Interviewer: The target is a DUF1330 domain-containing protein from Pseudomonadota, with this sequence: MAAFFIVTTTVKDSEAYQTYVQSVGPTLVAFGGKALLRGKAVAALAGTMTHQMVGIIEFPDIDELNAWHASEAYQVLIPLRSRAADMTITSYVVPA

The starting design is a 63-residue minibinder: DEDFIDELERKYSDEEFIGIAAIIIARFAIKERKGKLTEREKEFVEELKERIYEKADRIEEEQ

Predicted structure:
């Protein structure tokens, strides 16, 4: 069953963010993760907009997504992520 | 090798080092999923992790 996460982002430190983005890519590849979409918010059509940027990353299944998130390769990036940006990351499964 | 890791530390900021080291760790994770790491490779990954966590502590203190 395919899975994905949605990340919404407000950048705090542009240089740290560039480093984070460049570094996180290889960690995703290790677990079969692939970027589906990236975008910038235009308007809140309903509800409250928290962040201005959005990304969607697909994985083969929720087990691979969870393994990526728990991986040491990704976990070591979290302090850099916190310096770089405020992020909300939520995982989802594609229902059968 | 520790000499390689020492060189990275001299050349790069804490944030840059963490990013580079994470990429290296990810590549070894891929290799391990397809086979086994040598003992030398395991030791190298552990040394990278130790250096990363030292730098991560400094980054968290600065926030």
């Amino acid at each position: 069953m395919a899975a994905f996460f949605i990340v919404t982002t407000t950048v705090k430190d542009s240089e740290a963010y560039q480093t984070y983005v460049q570094s996180v890519g290889p960690t995703l590849v290790a677990f079969g993760g692939k970027a589906l979409l990236r975008g910038k918010a235009v308007a809140a059509l309903a509800g409250t907009m928290t962040h201005q940027m959005v990304g969607i990353i697909e994985f083969p299944d929720i087990d691979e997504l969870n393994a990526w998130h728990a991986s040491e390769a990704y976990q070591v990036l979290i302090p850099l992520r916190s310096r770089a940006a405020d992020m909300t990351i939520t995982s989802y499964v594609v229902p059968a | 090798d520790e000499d390689f890791i020492d060189e990275l530390e001299r050349k790069y900021s804490d944030e840059e080092f963490i990013g580079i080291a994470a990429i290296i760790i990810a590549r070894f994770a891929i290799k391990e999923r397809k086979g086994k790491l040598t003992e030398r490779e395991k030791e190298f990954v552990e040394e990278l992790k130790e250096r990363i966590y030292e730098k991560a502590d400094r980054i968290e203190e600065e926030q």

Where do they meet?

Designer: The binder's second and third helices cover a helical patch of the target, where Phe31, Val76, Leu77, Pro79 and Leu80 offer nonpolar surface. Binder Glu15 and Glu62 form salt bridges with target Arg83, while binder Arg33 and Lys49 pair with target Glu64 and Glu72, respectively. Every structure, gain, loss and neutral effect here is a computational estimate, not a measurement.

Interviewer: What do E16F and Q63K do to the binder?

Designer: They are predicted to be neutral, so the starting design remains the current lead. In helix 2, Phe16 removes a negative charge near target Glu15 but only grazes target Thr19. At the binder's tail, Lys63 gives up glutamine's faint contacts with target Pro79, Ser82 and Arg83.

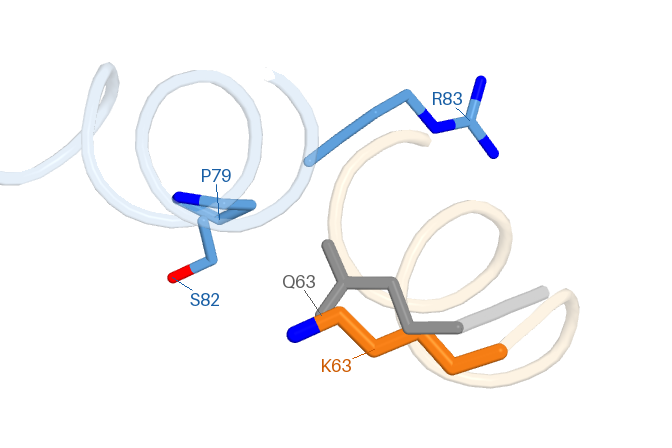
Q63K is shown near target Pro79, Ser82 and Arg83, with the old side chain gray, the new one orange and target residues blue. Throughout, dashed lines are the polar contacts of just the one model drawn; the text counts only contacts that most of the models share.

Interviewer: What about I20H, R33F and I52F?

Designer: Predicted binding is weaker, and the mutant is dropped. In the current lead, Ile20 brushes target Ser23 and Ile52 rests on target Val76. Binder Arg33 does more, engaging the target's Ala30 backbone, Phe31 ring and Glu64 charge. Phenylalanine cannot keep that salt bridge, a plausible cost, though the mutant cannot be placed reliably.

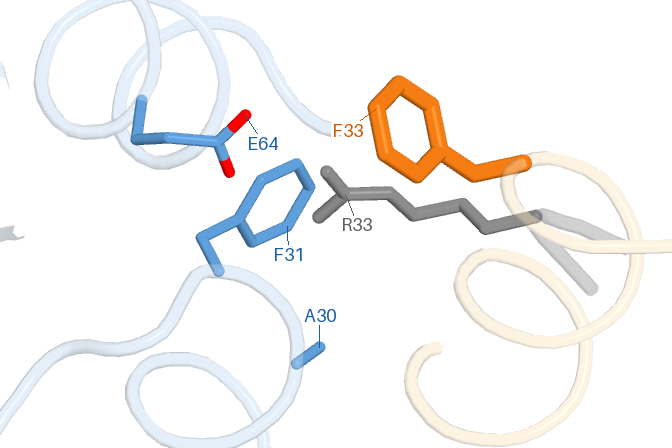
R33F is overlaid on the earlier pose beside target Ala30, Phe31 and Glu64.

Interviewer: And I18V alone?

Designer: Predicted binding is about the same, so Ile18 stays. The shorter valine in helix 2 only skims target Val76, Leu77 and Leu80, where isoleucine sits against Leu77. Binder Arg33 also loses its hydrogen bond to the target backbone.

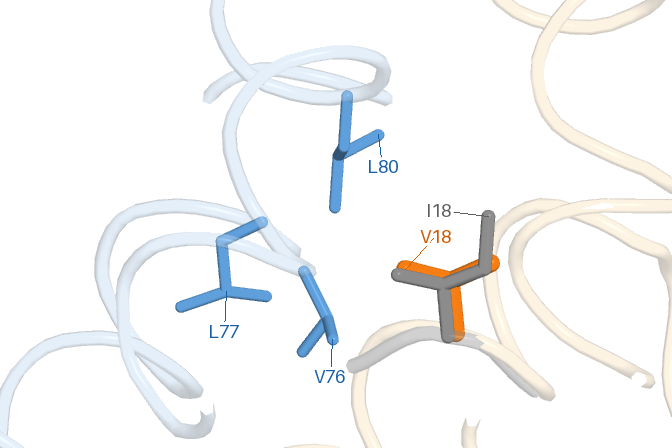
I18V is shown with target Val76, Leu77 and Leu80.

Interviewer: How do E15D, I23T and I25L fare?

Designer: This helix 2 trio is predicted to be beneficial and becomes the current lead. Asp15 keeps the contact with target Leu80 and the salt bridge to Arg83. Thr23 retains target Pro26 but releases Ser23, while Leu25 reaches target Val76 as well as Ala73. Leucine's shape may suit that nonpolar surface, but no substitution can take sole credit.

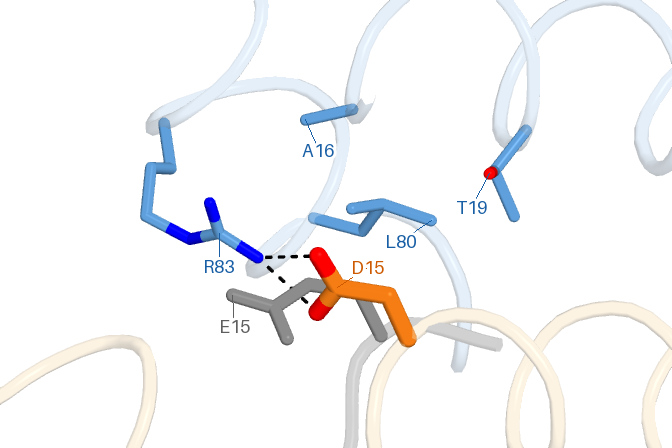
E15D is shown with target Ala16, Thr19, Leu80 and Arg83.

Interviewer: What happens with A22W, T23V and A26S?

Designer: That mutant is expected to be a far weaker binder and is discarded. The original helix 2 residues lie against target Leu77, Pro26 and Thr27, respectively. No dependable arrangement emerges afterward, so I can only infer that tryptophan may overfill a space suited to alanine.

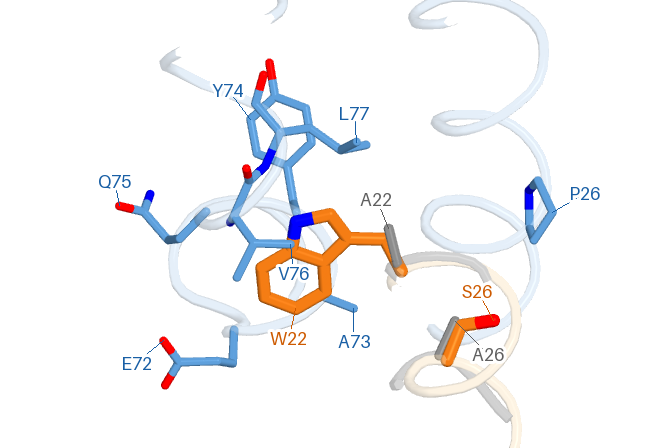
A22W and A26S are overlaid on the earlier pose near target Pro26, Ala73, Val76 and Leu77.

Interviewer: And G19S with L25Y?

Designer: The pair is computed to be highly unfavorable, leaving the current lead in place. Binder Gly19 lies close to target Ser23 and Leu77, and Leu25 fits against target Ala73 and Val76. Both substitutions add bulk and a hydroxyl, which might crowd helix 2 away, but the mutant's placement is uncertain.

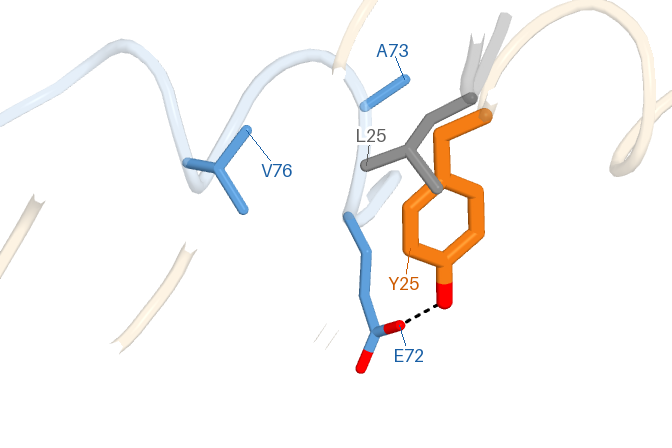
L25Y is shown with target Glu72, Ala73 and Val76.

Interviewer: What do E16K and A29V give?

Designer: They are predicted to strengthen binding, and both carry forward. Binder Ala29 has no lasting contact, whereas valine reaches from helix 2 to target Phe31. Lys16, like glutamate, only brushes target Thr19, though its charge may suit nearby target Glu15. Either change could contribute.

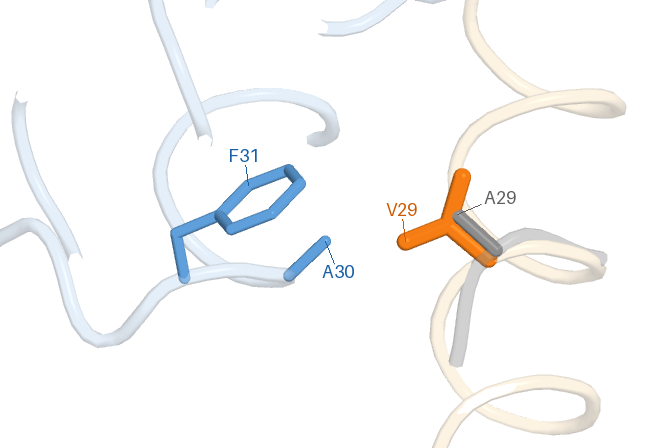
A29V is shown with target Ala30 and Phe31.

Interviewer: How about V29I and E60Y?

Designer: Predicted binding is much weaker, so neither is kept. Binder Val29 meets target Phe31, and Glu60 in helix 3 meets target Pro79. Larger side chains may fit poorly at either spot, but without a trustworthy structure the cause stays open.

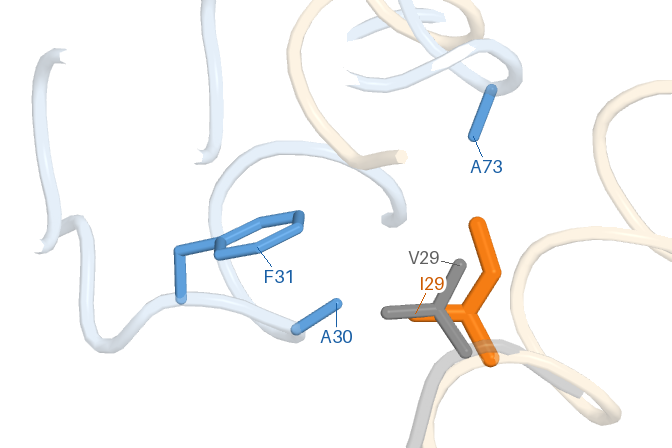
V29I is overlaid on the earlier pose beside target Ala30, Phe31 and Ala73.

Interviewer: What does K16D do by itself?

Designer: It is predicted to be deleterious, and Lys16 stays. Both side chains merely graze target Thr19, but binder Ile59 and Glu60 lose their hold on target Pro79. Repulsion between aspartate and target Glu15 is a reasonable inference.

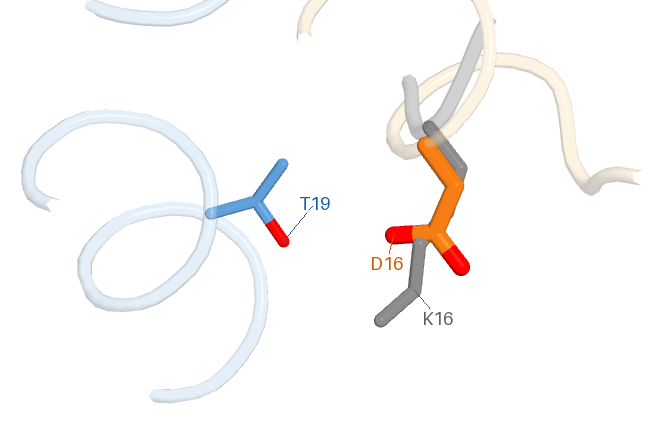
K16D is shown with target Thr19.

Interviewer: And K36E with I52A?

Designer: This mutant is expected to be a stronger binder and becomes the current lead. Loop position 36 has no stable target contact either way. In helix 3, Ala52 still touches target Val76, and elsewhere binder Ile18 gains contact with target Leu77. The smaller alanine may let the helices settle differently, though a charge effect from Glu36 is also possible.

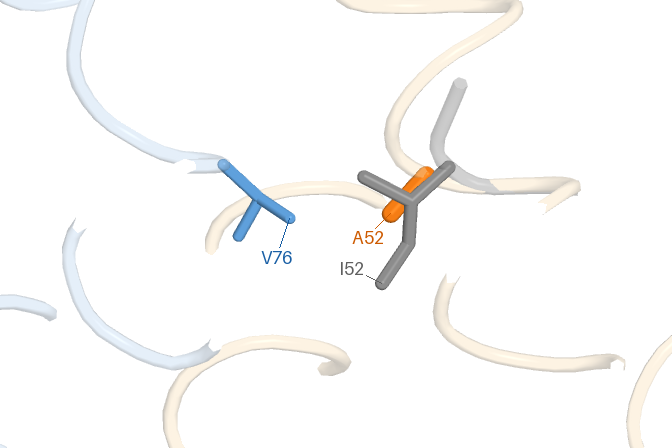
I52A is shown with target Val76.

Interviewer: What does I18V do in this background?

Designer: Here it is computed to be favorable, and it is kept. Binder residue 18 moves from target Val76 and Leu77 to Leu80. Binder Gln63 gains target Ser82, while Ile59 loses target Arg83. The same substitution is predicted to be neutral in the starting design, so its value appears to depend on the surrounding residues.

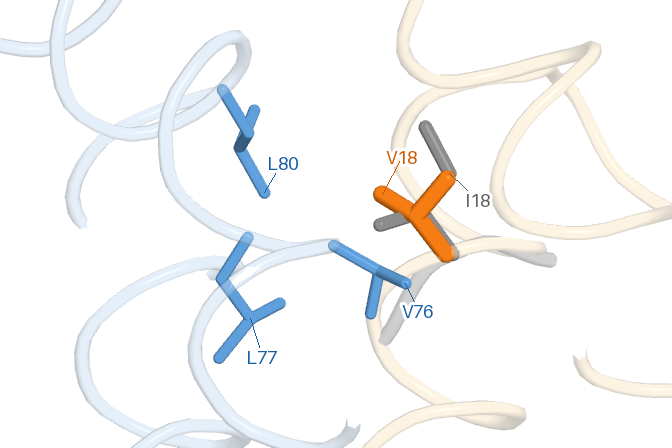
I18V is shown beside target Val76, Leu77 and Leu80.

Interviewer: What about D15L, L25I and I59V?

Designer: Together they are predicted to weaken binding greatly and are set aside. Leu15 touches target Glu15, Ala16 and Leu80 but forfeits the salt bridge to Arg83. Ile25 adds target Glu72, and Val59 trades target Pro79 for Leu80 and Arg83, with a backbone hydrogen bond to the latter. Binder Ala52 loses target Val76, and Gln63 loses its hydrogen bond to target Pro79. The missing salt bridge may outweigh the new contacts.

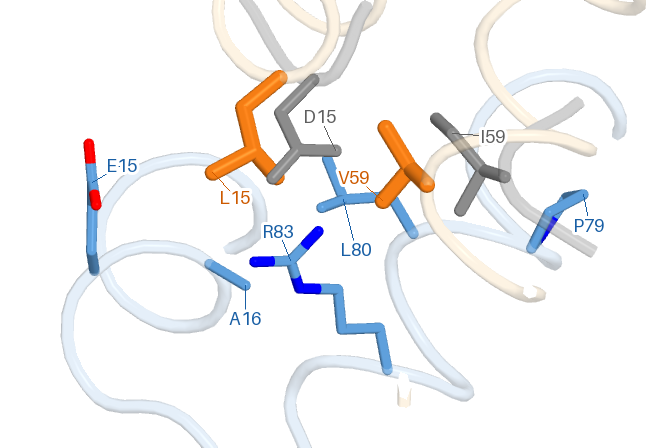
D15L and I59V are shown with target Glu15, Ala16, Pro79, Leu80 and Arg83.

Interviewer: How do R27A, E41D and Y53F fare?

Designer: Predicted binding is stronger, making this the current lead. Binder positions 27 and 41 have no persistent target contact before or after. In helix 3, Phe53 gives up tyrosine's hydrogen bond to target Glu72, yet lies against Gln75 as well as Glu72 and Val76. Target Val76 also gains binder Val18 and loses Ala52. The ring may matter more than the hydroxyl, though its effect is not isolated.

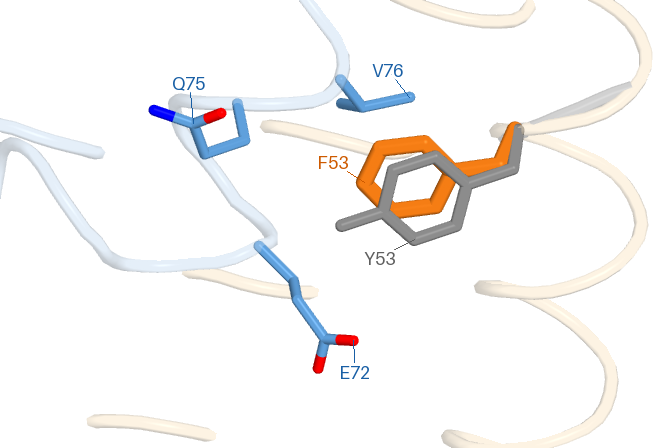
Y53F is shown with target Glu72, Gln75 and Val76.

Interviewer: And V18Y, A22I and K49E?

Designer: They are predicted to be strongly deleterious and are rejected. No reliable bound structure results. Larger residues at binder positions 18 and 22 may crowd target Val76, Leu77 and Leu80, while Glu49 would replace a salt bridge to target Glu72 with a like charge.

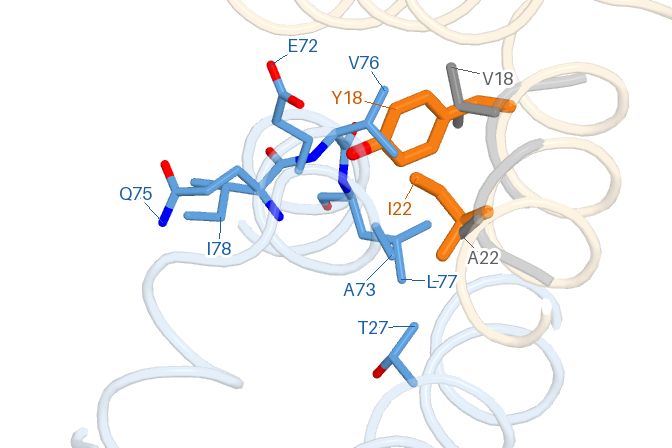
A22I and V18Y are overlaid on the earlier pose near target Thr27, Ala73, Val76 and Leu77.

Interviewer: What comes of G19L and E60W?

Designer: The mutant is expected to be a weaker binder, so the current lead stands. Leu19 presses on target Thr19, Ser23 and Leu80, where glycine makes only light contact with the target. Trp60 keeps target Pro79 and adds Ser82, and further contacts appear elsewhere. These gains do not explain the result; perhaps leucine hinders the close approach of helix 2.

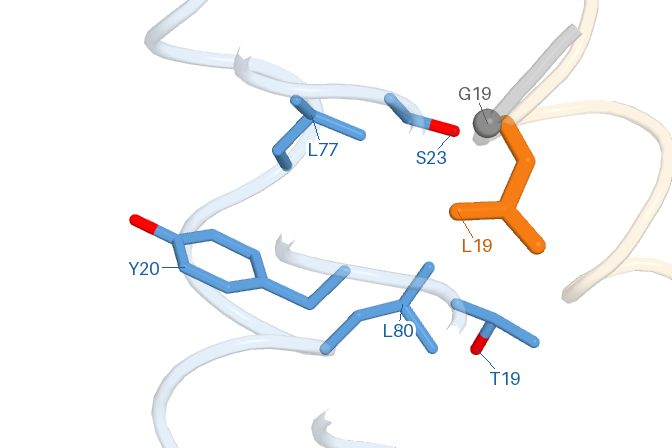
G19L is shown with target Thr19, Tyr20, Ser23, Leu77 and Leu80.

Interviewer: What about G19F with V29M?

Designer: That pair is computed to be very unfavorable and is not kept. Phe19 lies against target Thr19, Gln22 and Ser23. Met29 keeps target Phe31 but exchanges Ala30 for Ser71 and Ala73. The contacts alone give no clear cause, although both side chains may be too large for a snug fit.

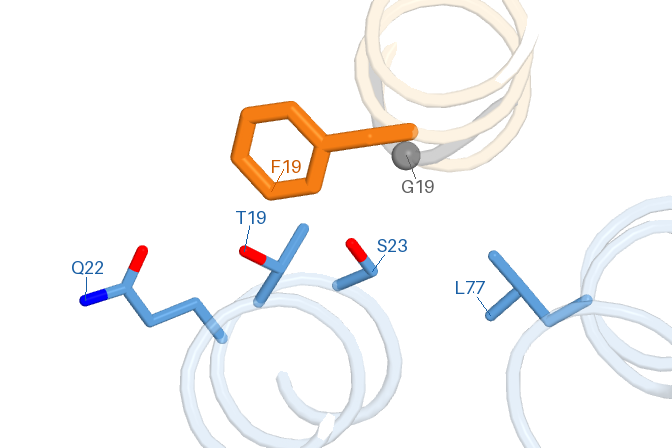
G19F is shown with target Thr19, Gln22, Ser23 and Leu77.

Interviewer: Which design is best overall?

Designer: The one carrying E15D, E16K, I18V, I23T, I25L, R27A, A29V, K36E, E41D, I52A and Y53F. Its predicted binding is far stronger than the starting design's, with a confidently modelled interface. Its sequence is: DEDFIDELERKYSDDKFVGIAATILAAFVIKERKGELTERDKEFVEELKERAFEKADRIEEEQ

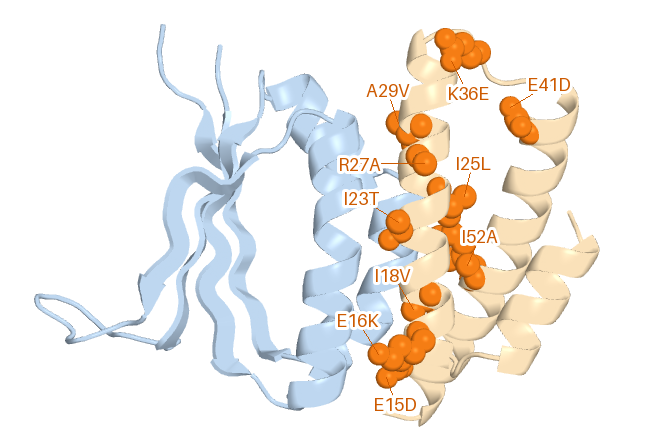
The final complex shows the target in pale blue and the binder in pale orange, with side chains that differ from the start as orange spheres.

Interviewer: What does this target want from a binder?

Designer: The predictions favor a compact, largely nonpolar face on helix 2: Val18 against target Val76 and Leu80, Ala22 against Leu77, Thr23 and Ala26 against Pro26, Leu25 against Ala73, and Val29 against Ala30 and Phe31. From helix 3, they favor an aromatic ring at 53 over target Glu72, Gln75 and Val76, with binder Ala56, Ile59 and Glu60 around target Pro79.

Complementary charges frame that core. Binder Asp15 and Glu62 pair with target Arg83, binder Arg33 with target Glu64, and binder Lys49 with target Glu72. At binder position 16, lysine is favored over aspartate.

The predictions argue against breaking those salt bridges, replacing binder Gly19 or Ala22 with anything larger, or exceeding valine's size at 29. Those cautions come from combined substitutions, so they are patterns rather than proof about any single position.